Target, a bacterial 8-oxo-dGTP diphosphatase: MTRAVPRTVRVVAALIPRPGPEDGGPRYLVQQRLPGGSRALLWEFPGGKVEAGETDEAALARECREELDVELSVGRRLWEGRHTYPDLTVELVLLAATIVSGEPKPLGAHQLAFHTPTEMQALPFCEADIPLLDDLLAGRLGALD

Starting design, a 79-residue minibinder: DEEELEKRAREYLKSLKKLLKEAKKKGGKYSKLMAKRLEMFIKLMEELLENGKYEEAEELVRSSTVNFKRFVKIMKKNQ

Folding the sequences together gives this model.
Amino acid sequence: MTRAVPRTVRVVAALIPRPGPEDGGPRYLVQQRLPGGSRALLWEFPGGKVEAGETDEAALARECREELDVELSVGRRLWEGRHTYPDLTVELVLLAATIVSGEPKPLGAHQLAFHTPTEMQALPFCEADIPLLDDLLAGRLGALD
Amino acid sequence: DEEELEKRAREYLKSLKKLLKEAKKKGGKYSKLMAKRLEMFIKLMEELLENGKYEEAEELVRSSTVNFKRFVKIMKKNQ
């Protein structure tokens, strides 16, 4: 009998600012997970798993093309963290990104929204994303090694 | 056991409804946003329980508990 080995997955996510005239600080694209399945109705930054042989940047571009129907310009890594769920460990990496073409559509999510970090405090986030939100609120993004 | 799963989920649903009532009473931008999200979770939990989907209801309890504990703290600090 083979004992289950704990799984670790690398997940990339995008910090995508809203272009516009509003001055209340930047708003960022977030998405709400579908009502069925794991972590239903929780909010997260858009992204997905890094596949074998992919770079972080390539995975993020691919995932956002698939999930949002947009093309990204992917920038530098801004934050990373780790969260252990009962059945797997997530290594979450946030990269700066801008939409260079397309209008985001919720192709894999229940809905999309652009929110300030302060507004995000009123949204229920995936547990893996909560430390990211805390650091975003504190102005600590971009302090990677 | 299904009976135990159902009991935990119904207790959680009761606490979400209490939190929703508090959020609606408090008012303001953030409490309105919280209330909107609480309503979605309450509706989903009710549907799961009504259809006997107790394992899915338990997953919803597990995945969202940290967030709604955070909501309680946020509402107390913003009094």

The site centres on a nonpolar patch formed by the target's Leu41, Leu42, Trp43 and the stretch from Ala122 to Phe125, bordered by the polar Gln32, Glu119 and Asp134. The binder covers it with its second and third helices. All structures here are computed, and each outcome reflects how a structure prediction model rates the variant's interface, with nothing measured.

Trial 1 is R62F, in the binder's third helix, where Arg62 rests against target Pro86. It ranks far below the starting design. Phe62 still meets Pro86, but binder Leu44 loses target Pro35. The ring may shift the binder's seating at a position better suited to a flexible, charged chain.

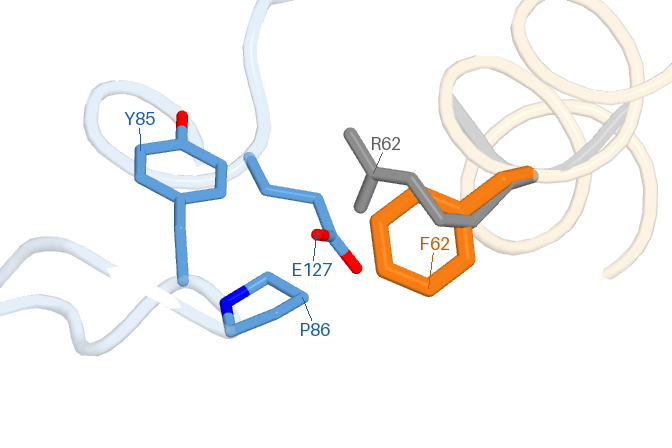
R62F near target Tyr85, Pro86 and Glu127, with the old side chain in gray, the new one in orange and target residues in blue. Only one of the repeated predictions is pictured each time, with dashes for its possible hydrogen bonds; the discussion ignores those that don't recur across predictions.

Trial 2, F71Q, replaces a third-helix ring that lies on target Ala122, Leu123 and Pro124. The mutation is predicted to be very damaging. Gln71 only grazes that stretch, and binder Leu44 loses target Pro35. A polar amide is probably a poor cover for this nonpolar surface.

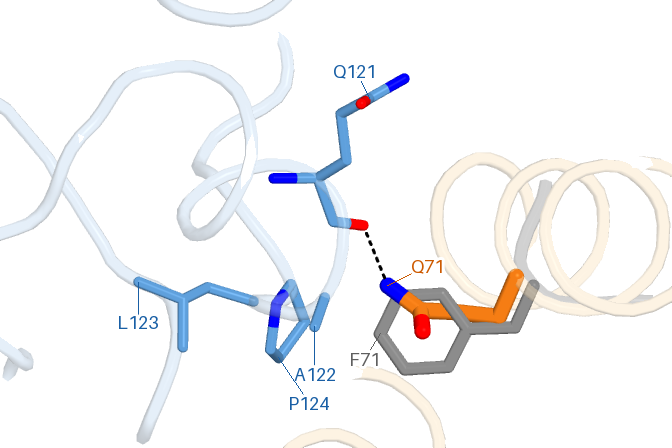
F71Q beside target Gln121, Ala122, Leu123 and Pro124.

Trial 3 exchanges the same ring for a branched aliphatic chain, F71I. This ranks far lower, and the binder has no reliable placement on the target. Nonpolar character alone seems insufficient here.

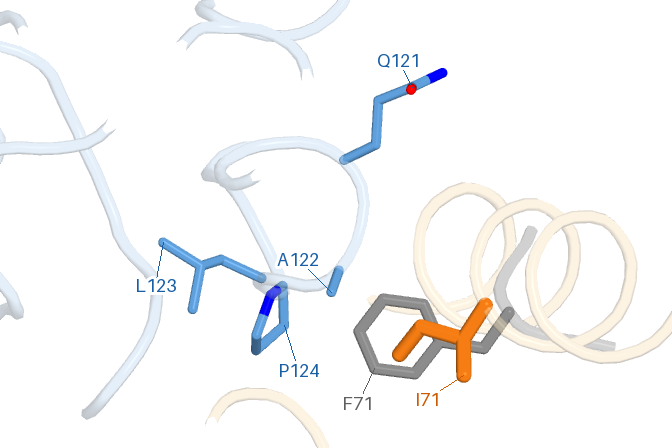
F71I with target Gln121 through Pro124.

Trial 4 is E59R, reversing a third-helix charge that just brushes target Arg39. The variant ranks far lower. Arg59 finds no lasting partner, while binder Tyr30 loses target Ala122 and binder Leu44 loses target Pro35. Repulsion between the arginines may be displacing the binder.

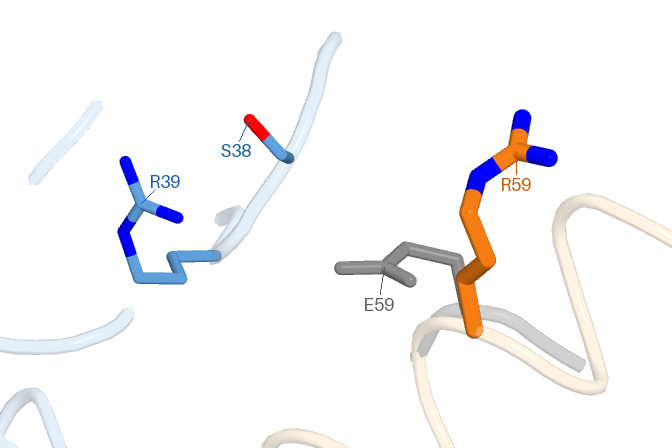
E59R near target Ser38 and Arg39.

Trial 5, F71M, puts a flexible chain where the ring covers target Ala122 to Pro124. It is predicted to be severely damaging. Met71 keeps those partners, though binder Met34 loses target Ala122. The broad, rigid face of phenylalanine may supply a fit that methionine cannot.

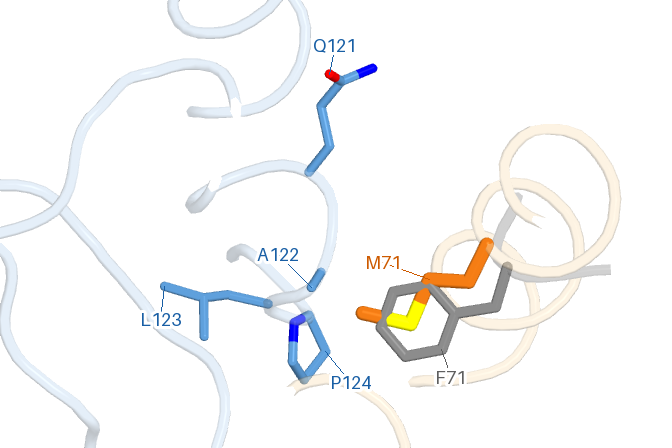
F71M with target Gln121 through Pro124.

Trial 6 is K29R, in the second helix, where Lys29 forms a salt bridge with target Glu119. It ranks lower. Arg29 keeps the charge but makes no consistent contact, suggesting that the pairing also depends on side-chain geometry.

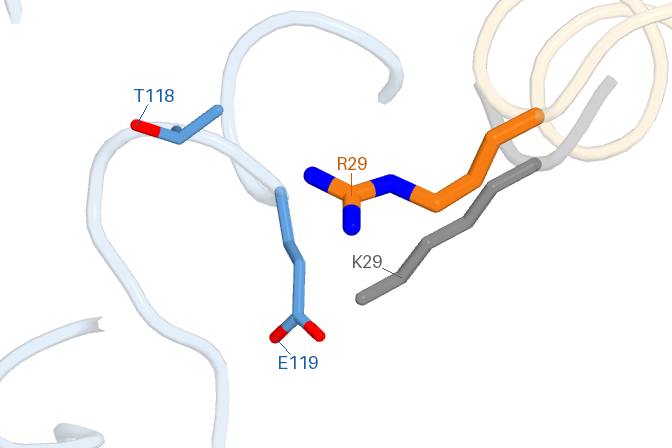
K29R beside target Thr118 and Glu119.

Trial 7, L33M, changes a second-helix leucine nestled against target Glu119, Ala122 and Leu123. It ranks higher and becomes the running best, so later trials build on Met33. The partners are unchanged and do not explain the gain, though an unbranched chain may settle among them more easily.

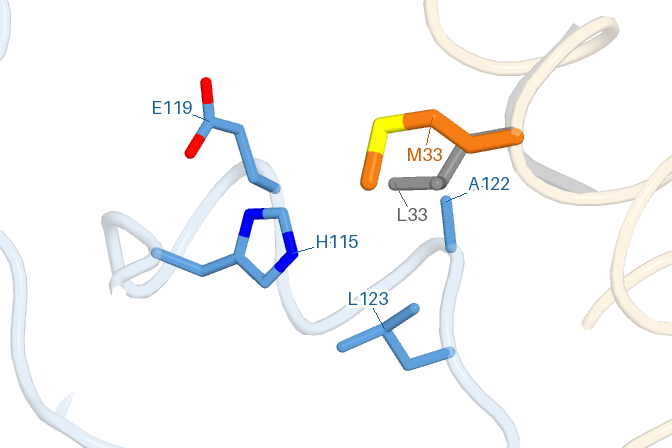
L33M among target His115, Glu119, Ala122 and Leu123.

Trial 8 repeats F71M on this background, where Phe71 still covers target Ala122 to Pro124. It ranks below the running best. Met71 reaches Leu123 and Pro124 but misses Ala122, again suggesting that the ring spans the patch better.

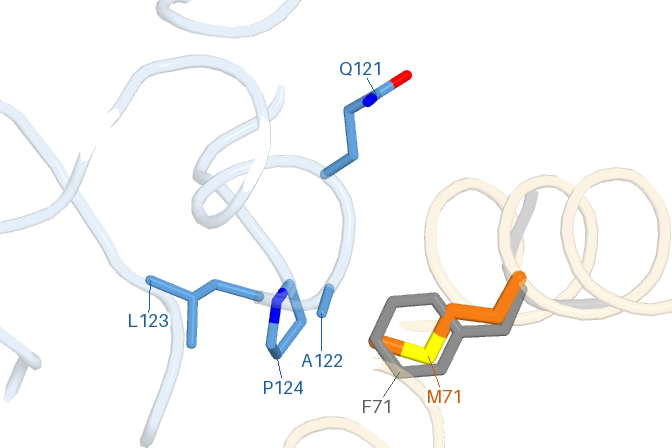
F71M against target Gln121, Ala122, Leu123 and Pro124.

Trial 9 is R70L, at a third-helix arginine that leans on target Ile130. The mutation is predicted to be very damaging, leaving no dependable bound arrangement. Arginine's reach and charge may both matter near target Asp134, although the starting design's salt bridge to that residue is not seen in the running best.

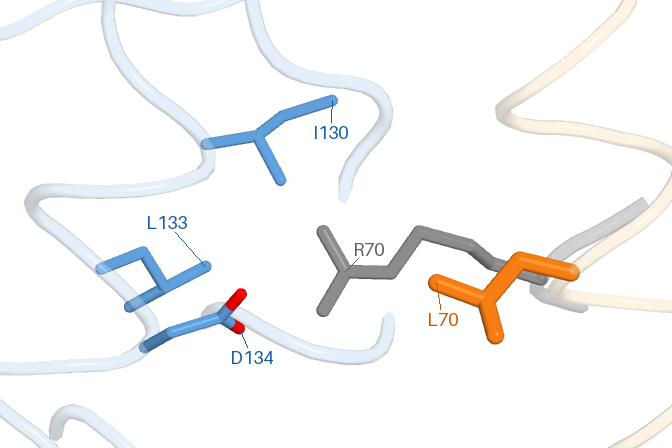
R70L, overlaid on the earlier design's pose, with target Ile130, Leu133 and Asp134.

Trial 10 combines E59N and R70D. Glu59 skims target Ser38 and Arg39, and Arg70 lies on target Ile130. The pair ranks far lower, and the binder's position becomes uncertain. Asp70 could be repelled by target Asp134, but the two mutations cannot be judged separately.

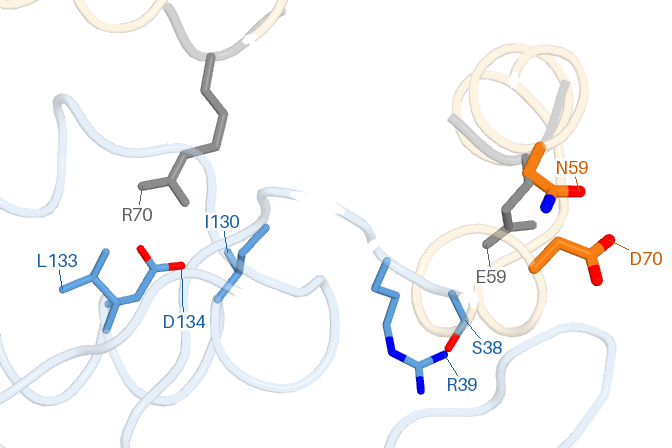
R70D and E59N, overlaid on the earlier pose, with target Ser38, Arg39, Ile130 and Asp134.

Trial 11, M33Q, places an amide where methionine meets target Glu119, Ala122 and Leu123. It ranks far lower. Gln33 retains only Ala122, while binder Tyr30 loses target Glu119 and binder Met40 loses target Gln32. Since glutamine and methionine are similar in length, polarity is the likely problem.

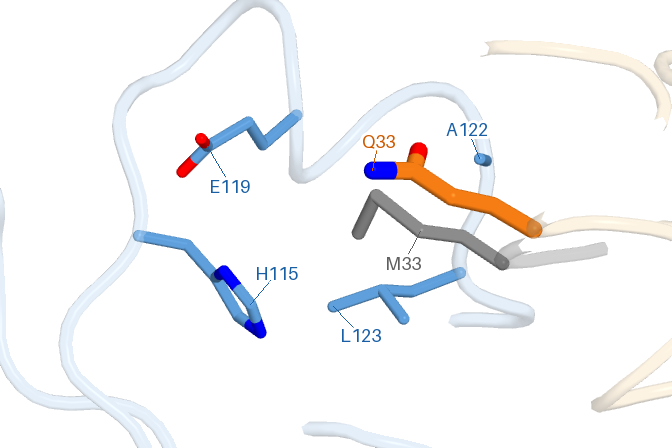
M33Q among target His115, Glu119, Ala122 and Leu123.

Trial 12 is R70W, swapping the arginine on target Ile130 for a large aromatic. This is predicted to be highly damaging, and no trustworthy complex emerges. Bulk apparently cannot stand in for a flexible, positively charged chain.

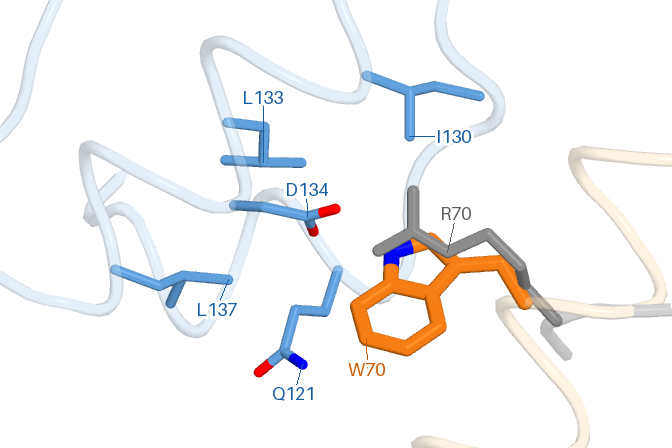
R70W, overlaid on the earlier pose, with target Gln121, Ile130, Leu133 and Asp134.

Trial 13 pairs E59R with N67V. Glu59 lightly touches target Ser38 and Arg39, while third-helix Asn67 sits on target Pro124 and Phe125 and hydrogen-bonds to the Phe125 backbone. The variant ranks far lower and cannot be placed reliably. A valine side chain cannot make that bond, but E59R was already very damaging alone, so valine's share is unknown.

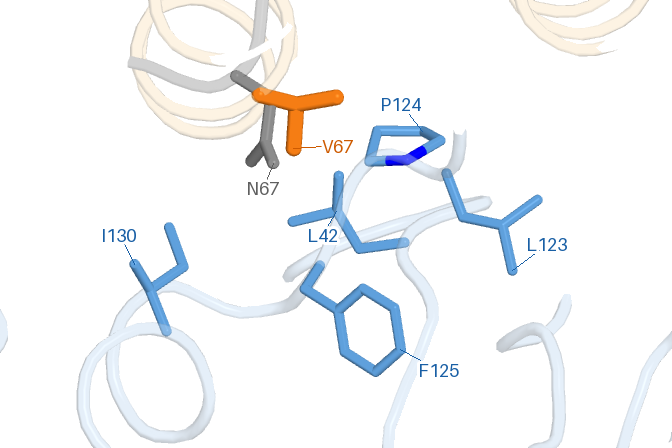
N67V, overlaid on the earlier pose, with target Leu42, Pro124 and Phe125.

Trial 14 changes third-helix neighbours, R62H and S63L. Arg62 now only grazes target Pro86 and Glu127, and Ser63 rests on target Arg39. Together the mutations are predicted to be severely damaging, with the binding mode unresolved. Leucine might crowd the space serine occupied, though neither change is isolated.

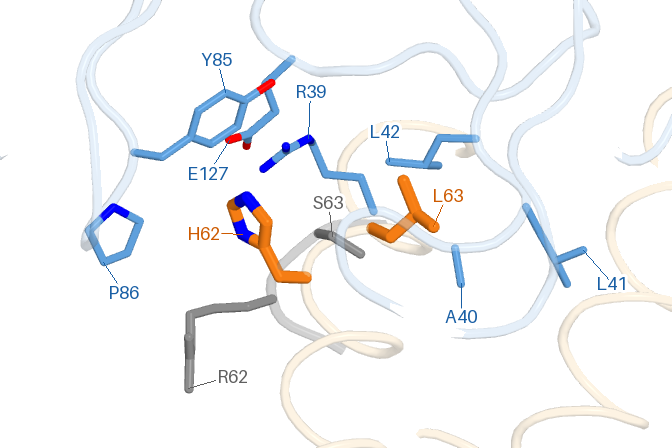
S63L and R62H, overlaid on the earlier pose, with target Arg39, Leu42, Pro86 and Glu127.

Trial 15, F41P, replaces a second-helix ring that contacts target Leu41, Leu42 and Pro124. It ranks far lower, without a convincing docked position. Proline removes much nonpolar surface and tends to break helices, and either effect could be responsible.

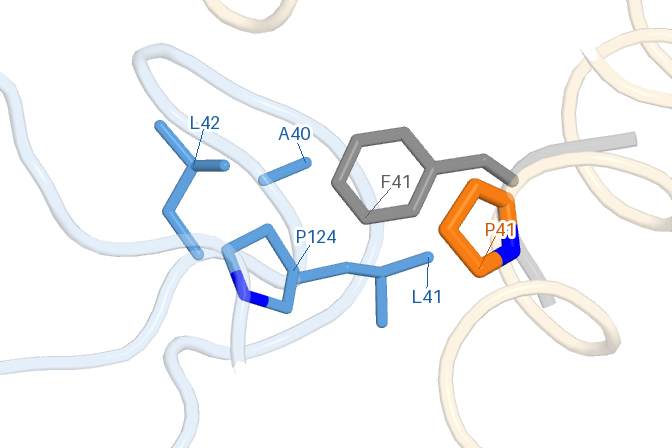
F41P near target Ala40, Leu41, Leu42 and Pro124.

Trial 16 is L44Y, at a second-helix leucine touching target Leu41. It is predicted to be tolerated, ranking about level, and is not carried forward. Tyr44 keeps Leu41, adds target Pro35 and hydrogen-bonds to the backbone of target Gly36. Binder Met40 loses target Leu41, which may offset those gains.

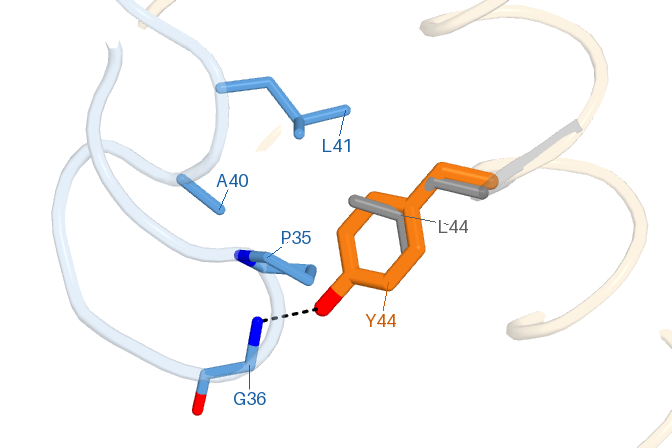
L44Y beside target Pro35, Gly36, Ala40 and Leu41.

Trial 17, N67F, replaces the asparagine that lies on target Pro124 and bonds to the backbone of target Phe125. The variant ranks far lower, and its placement is unreliable. The likely cost is a lost hydrogen bond, perhaps with crowding from the ring.

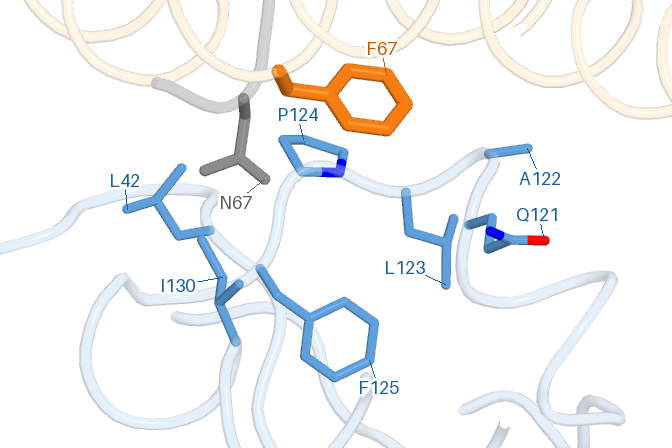
N67F with target Leu42, Pro124, Phe125 and Ile130.

Trial 18 brings M34K and M40S to the second helix, where Met34 touches target Ala122 and Met40 touches target Gln32 and Leu41. The combination is predicted to be very damaging and yields no well-defined complex. A charge against the nonpolar patch or the short reach of serine could each contribute.

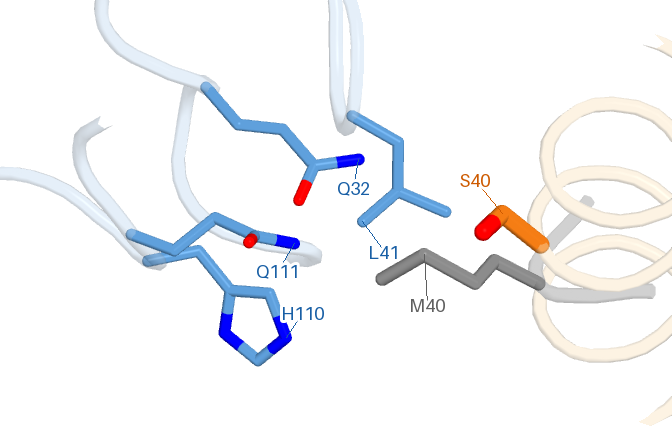
M40S, overlaid on the earlier pose, with target Gln32, Leu41, His110 and Gln111.

Trial 19 makes Y30I and M40E in the same helix. Tyr30 lies across target Thr118, Glu119 and Ala122, and Met40 meets target Gln32 and Leu41. The pair ranks higher and becomes the running best. Glu40 hydrogen-bonds to target Gln32, while Ile30 only skims tyrosine's former partners and binder Met33 loses target Leu123. The new bond may outweigh the lost packing, but neither mutation is tested alone.

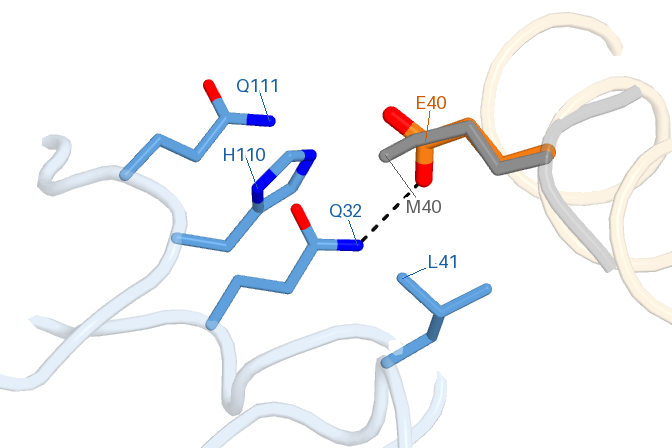
M40E beside target Gln32, Leu41, His110 and Gln111.

The best design overall carries Y30I, L33M and M40E: DEEELEKRAREYLKSLKKLLKEAKKKGGKISKMMAKRLEEFIKLMEELLENGKYEEAEELVRSSTVNFKRFVKIMKKNQ

It ranks far above the start, and its interface is predicted with confidence.

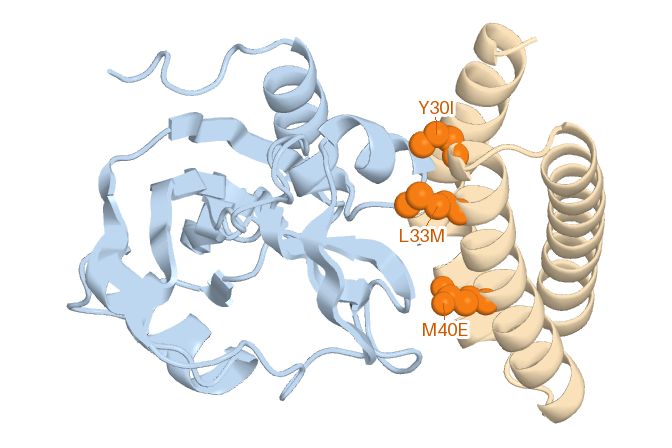
The whole final complex, with the target in pale blue, the binder in pale orange and side chains that differ from the start as orange spheres.

The predictions favor a binder that covers the target's nonpolar patch with well-fitted side chains. That means an aromatic Phe71 over target Ala122 and Leu123, Phe41 over target Leu41, Leu42 and Pro124, and a flexible, nonpolar Met33 against target Glu119 and Ala122. Binder Met34, Arg37, Leu44 and Ile74 complete the modelled cover, and position 44 also accepts tyrosine.

Around this core, they favor specific polar pairings: binder Lys29 with target Glu119, binder Asn67 with the backbone of target Phe125, and binder Arg70 reaching over target Ile130 to Asp134. Binder Glu40, bonded to target Gln32, is favored in combination with binder Ile30. The changes to avoid in the binder are losing the ring at 71, glutamine at 33, proline at 41, phenylalanine at 62 or 67, arginine at 29 or 59, and nonpolar replacements for Arg70.